# Reading a Minibinder's Interface with a Nucleotidyltransferase

The surface covered by this binder belongs to a nucleotidyltransferase from Pseudomonadota. It runs from an exposed helix, with both charged and nonpolar side chains, across two proline-bearing loops to another helix. The binder, 90 residues long, lays two helices over it.

Target sequence: MKNQDMRRRIAHAAARLLAEDGSLDYGSAKRKAARQLGAPDSGSLPDNQQVEEALRSYQALYQADETRAQLALLRQTAIEYMEQLADFDPHLTGAVLNGTAGPHADINLQLFTDEQKDVEFLLMRLASPYQAGEHRVPDAAGRAYPRYIIEDPRAPVDLVVYPATELRNMKRLQADGSPRRLRLPQVRALV

Starting binder: GKLTEAELKLQAEDAQGIADLKAKFMANKAKLNKKLDELAAEKKEKGMPDKEFEKKARKIAKHFQKKFKPLNDEYKEHRKILVALAEKAL

All structures here, and all gains, losses and ties, are estimated by computation rather than measured. Each round mutates the running best, which is initially the starting binder.

## The central helix and the surfaces beside it

Q: Round 1 makes Q65A/Y75M in the binder's second helix. What follows from trimming both side chains?

A: A predicted gain, and the pair enters the running best. A65 rests against target P129 as the glutamine did, while M75 keeps the tyrosine's contact with target P153 but gives up R154. Nonpolar side chains may suit these proline rings, though neither mutation can be credited alone.

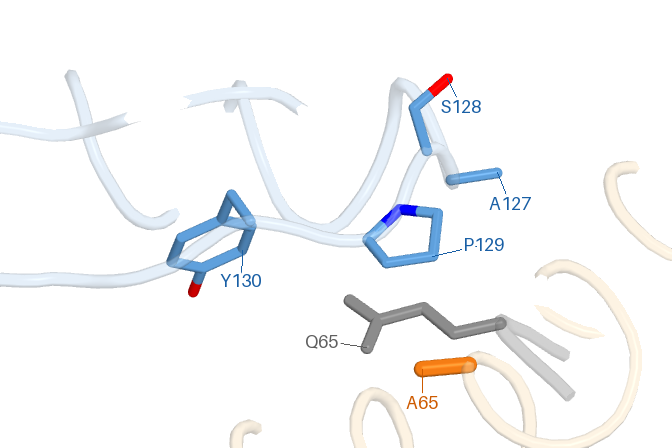
Q65A beside target P129, with the old side chain gray, the new one orange and target residues blue. The close-ups each come from a single predicted structure, whose polar contacts are dashed; the text goes by what most predictions agree on, which may be fewer bonds.

Q: How does N33L/A61R, with one mutation in each helix, compare?

A: It brings a large predicted loss, and the binder cannot be placed reliably. N33 had hydrogen-bonded to target R125, including its backbone, and A61 lay against target M124. Leucine's side chain cannot make those bonds, and arginine may be too large for the alanine's space.

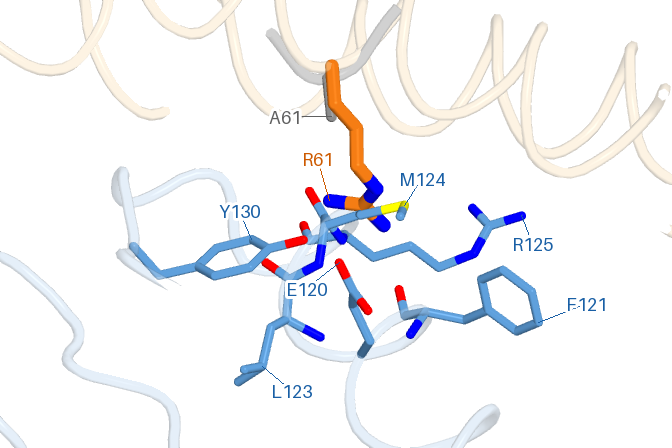
A61R overlaid on the earlier pose, near target E120, F121 and M124.

Q: What does L90A do at the binder's tail?

A: The result is a predicted loss. The leucine only grazes target D65, whereas the alanine settles against it, so the contacts do not explain the decline.

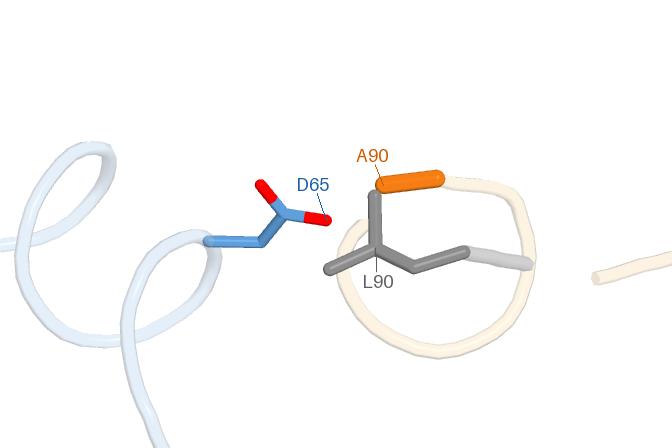
L90A beside target D65.

Q: Suppose A65Q/E87K restores the glutamine and reverses a charge in the second helix. What happens?

A: The prediction hardly moves. Position 65 touches target P129 either way, and K87 replaces a like-charge pairing with a salt bridge to target E66. That bridge may be worth little in water, or the two mutations may offset each other. Neither is kept.

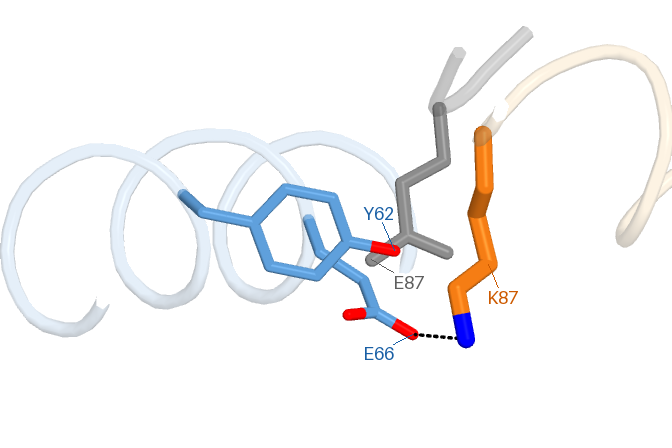
E87K near target Y62 and E66.

Q: Round 5 combines F25L/A57E across the two helices. Which way does it go?

A: Toward a large predicted loss, with no dependable model of the complex. F25 had leaned on target A127, and A57 just brushed target M124. Leucine offers less surface than the ring, while glutamate may bring an unwelcome charge toward target E120. Either could be responsible.

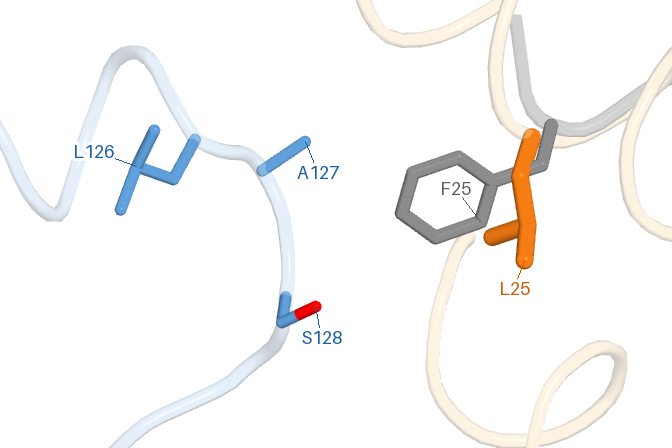
F25L overlaid on the earlier pose, near target L126, A127 and S128.

Q: What about A19K/L32N, both in the first helix?

A: This is a predicted tie, and the running best stands. Position 19 has no lasting contact with the target. N32 stays against target A127 and adds a hydrogen bond to the M124 backbone. Meanwhile, binder F25 and F68 lose touch with target A127, and binder N33 drops a bond to target R125, perhaps cancelling any benefit.

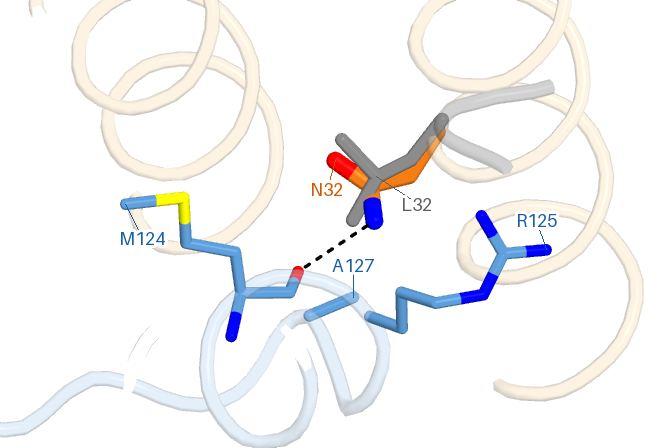
L32N beside target M124, R125 and A127.

Q: How does the binder respond to the added charge and bulk of L36E/A57W?

A: With a large predicted loss, leaving its position on the target uncertain. L36 had covered target M124 and R125, with A57 at the fringe of the same methionine. Glutamate probably makes a poor cover for that greasy side chain, and tryptophan may not fit beside it.

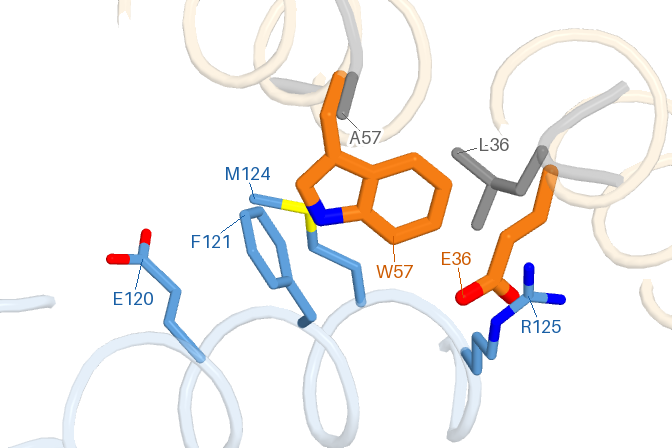
L36E/A57W overlaid on the earlier pose, near target E120, F121, M124 and R125.

Q: And the single mutation F53D, in the second helix?

A: It gives a predicted loss. F53 lies against target F121, which the aspartate scarcely reaches. Two aromatic rings can shield each other from water, and a short, charged side chain is likely a poor substitute.

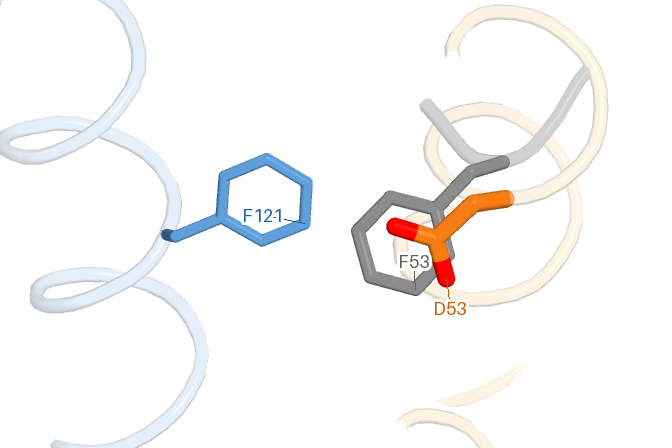
F53D beside target F121.

Q: Does removing a charge from the first helix with D14S matter?

A: The prediction is essentially unchanged, and the mutation is not kept. Neither aspartate nor serine makes a consistent contact with the target, which fits the tie.

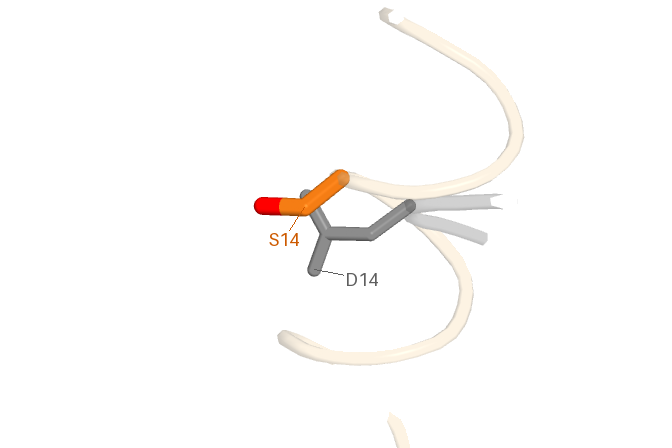
D14S, with no target residue close enough to draw.

## Along the loops and the end of the central helix

Q: Round 10 introduces a hydroxyl group into each helix with L36S/F68Y. What is the effect?

A: A large loss is predicted, and no convincing bound arrangement emerges. L36 had rested on target M124 and R125, and F68 on target A127 and P129. Both variants that make position 36 polar fare badly, suggesting a need for nonpolar bulk, but each carries a second mutation.

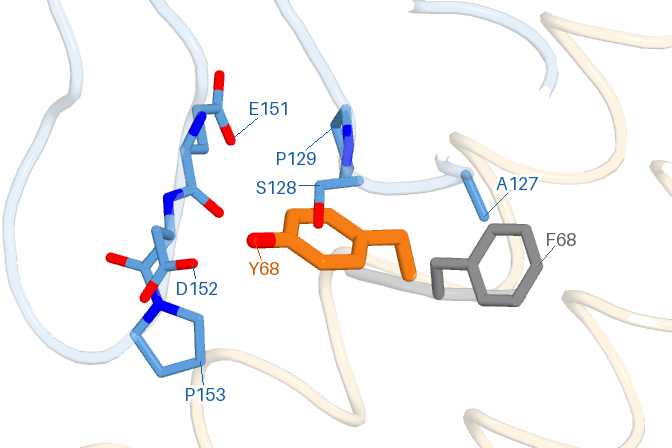
F68Y overlaid on the earlier pose, near target A127, P129 and E151.

Q: Where does F25Y/N72M, again touching both helices, leave the design?

A: At a predicted loss. Y25 holds on to target A127 and adds a hydrogen bond to the L126 backbone. M72 keeps target P153 and reaches P129, but forfeits the asparagine's bond to the target's E151 backbone. That bond may outweigh the additions, or the new hydroxyl may be costly to bury.

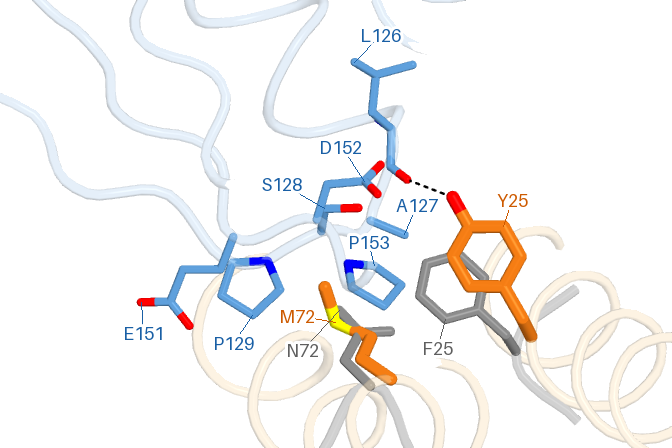
F25Y/N72M among target L126, A127, P129, E151 and P153.

Q: What comes of placing a valine in each helix, K29V/A61V?

A: The predicted loss is large, and there is no trustworthy pose to inspect. K29 had stretched along target L126 and A127, which valine may be too short to do. Binder A61, against target M124, is enlarged as in round 2, so crowding is plausible. Valine also tends to favor helices less than either original residue.

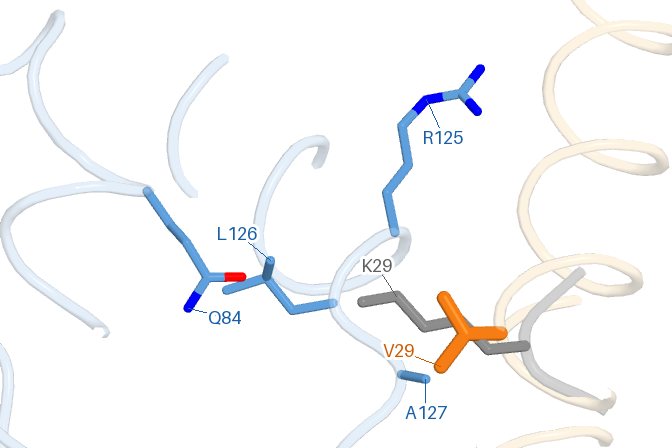
K29V overlaid on the earlier pose, near target Q84, L126 and A127.

Q: How does K76L, in the second helix, fare on its own?

A: It produces a large predicted loss. Leucine meets target P153 just as lysine does, but far away binder K29 leaves target L126 and A127, and binder N33 loses its bond to the target's R125 backbone. The whole binder may shift, although the local contact does not reveal why.

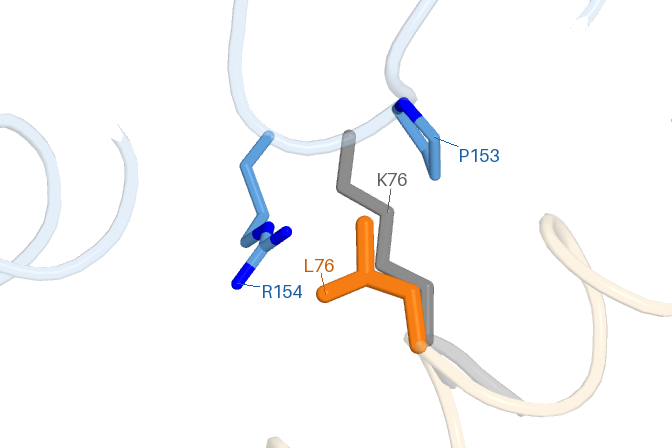
K76L near target P153 and R154, with the old binder overlaid on the new pose.

Q: Round 14 pairs an earlier mutation with a new one in the second helix: L32N/R79Y. What results?

A: A large predicted gain, and both mutations join the running best. Where R79 touched only target R154, Y79 lies against L73, P153 and R154, its broad ring apparently bridging a helix and a loop. N32 again bonds to the target's M124 backbone. Elsewhere, binder L90 meets target R68, and binder N33 loses a bond to target R125. The tie in round 6 points toward tyrosine as the main contributor, but R79Y is not tested alone.

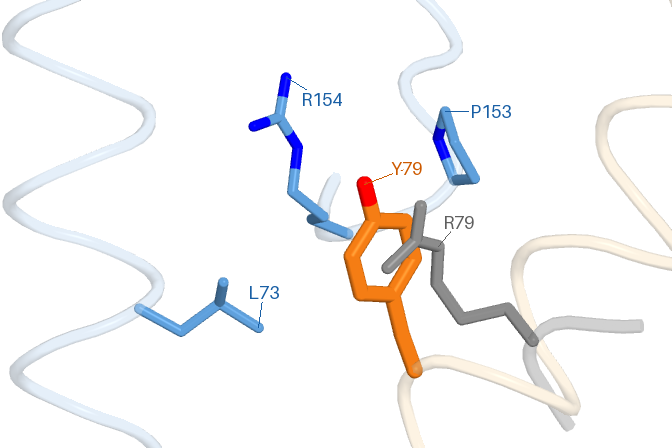
R79Y beside target L73, P153 and R154.

Q: What happens when F68N swaps a ring in the second helix for a small amide?

A: The design shows a predicted gain and becomes the running best. F68 simply rested against target A127, whereas N68 hydrogen-bonds to its backbone. Binder F25 also picks up target S128, and binder K69 picks up target P129. The smaller side chain may satisfy an exposed backbone group while letting its neighbors settle closer.

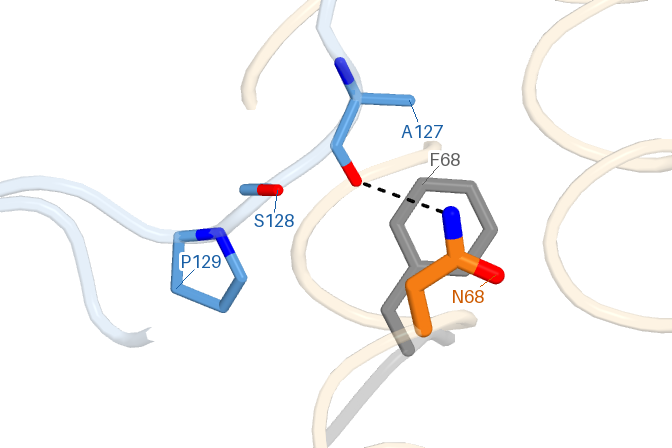
F68N beside target A127, S128 and P129.

Q: And the opposite kind of exchange, N32W, in the first helix?

A: A loss is predicted, so asparagine stays. Tryptophan preserves the bond to the target's M124 backbone and the contact with A127, and adds packing against M124. Binder N33 even regains its bond to target R125. These contacts do not account for the loss, though the bulky ring may strain the fit.

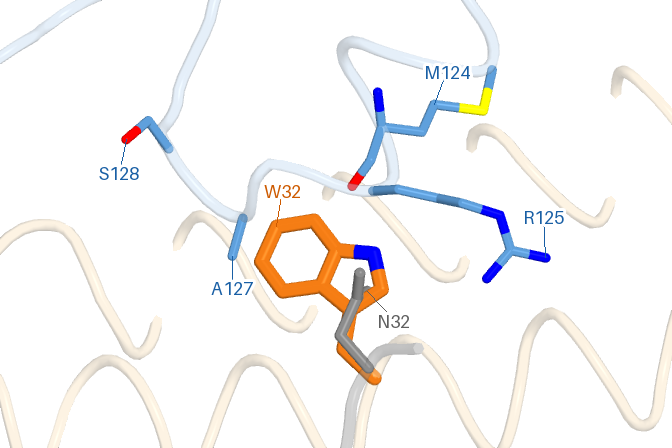
N32W among target M124, R125, A127 and S128.

## The interface as a whole

The overall best is the design from round 15. It carries L32N/Q65A/F68N/Y75M/R79Y, a large predicted gain over the start, and its interface is modelled with confidence.

Final binder: GKLTEAELKLQAEDAQGIADLKAKFMANKAKNNKKLDELAAEKKEKGMPDKEFEKKARKIAKHFAKKNKPLNDEMKEHYKILVALAEKAL

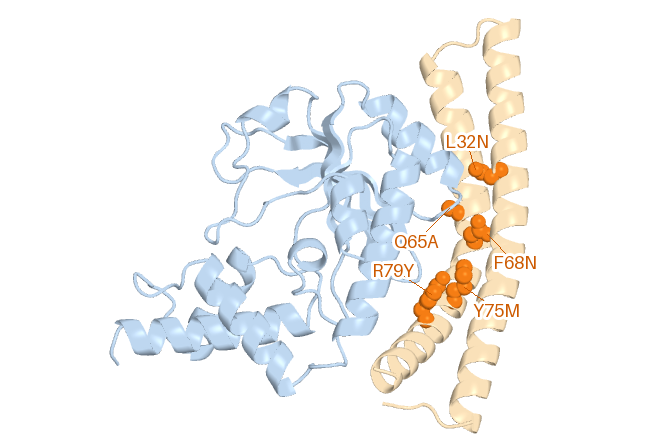
The final complex, with the target pale blue, the binder pale orange and side chains that differ from the start as orange spheres.

On the target's central helix, the predictions favor nonpolar cover: an aromatic binder F53 against target F121 and, judging from paired mutations, L36 and a small A61 against target M124. Binder D37, E54 and R58 border this patch with modelled salt bridges to target R125, K117 and E120, respectively, though no round tests them.

Where the target exposes backbone, the predictions favor compact hydrogen-bonding side chains. Binder N32, N33, N68 and N72 reach the backbones of target M124, R125, A127 and E151, respectively, with the clearest evidence for N68. Around target P153, the preferred combination is binder M75, a retained K76 and an aromatic Y79 that also reaches target L73 and R154.

The predictions argue against aspartate at binder position 53, leucine at 76, tryptophan at 32 and alanine at 90, and more tentatively against polarity at 36 or bulk at 57 and 61. An extra salt bridge or hydrogen bond does not by itself promise stronger predicted binding, so each mutation needs judging across the whole interface.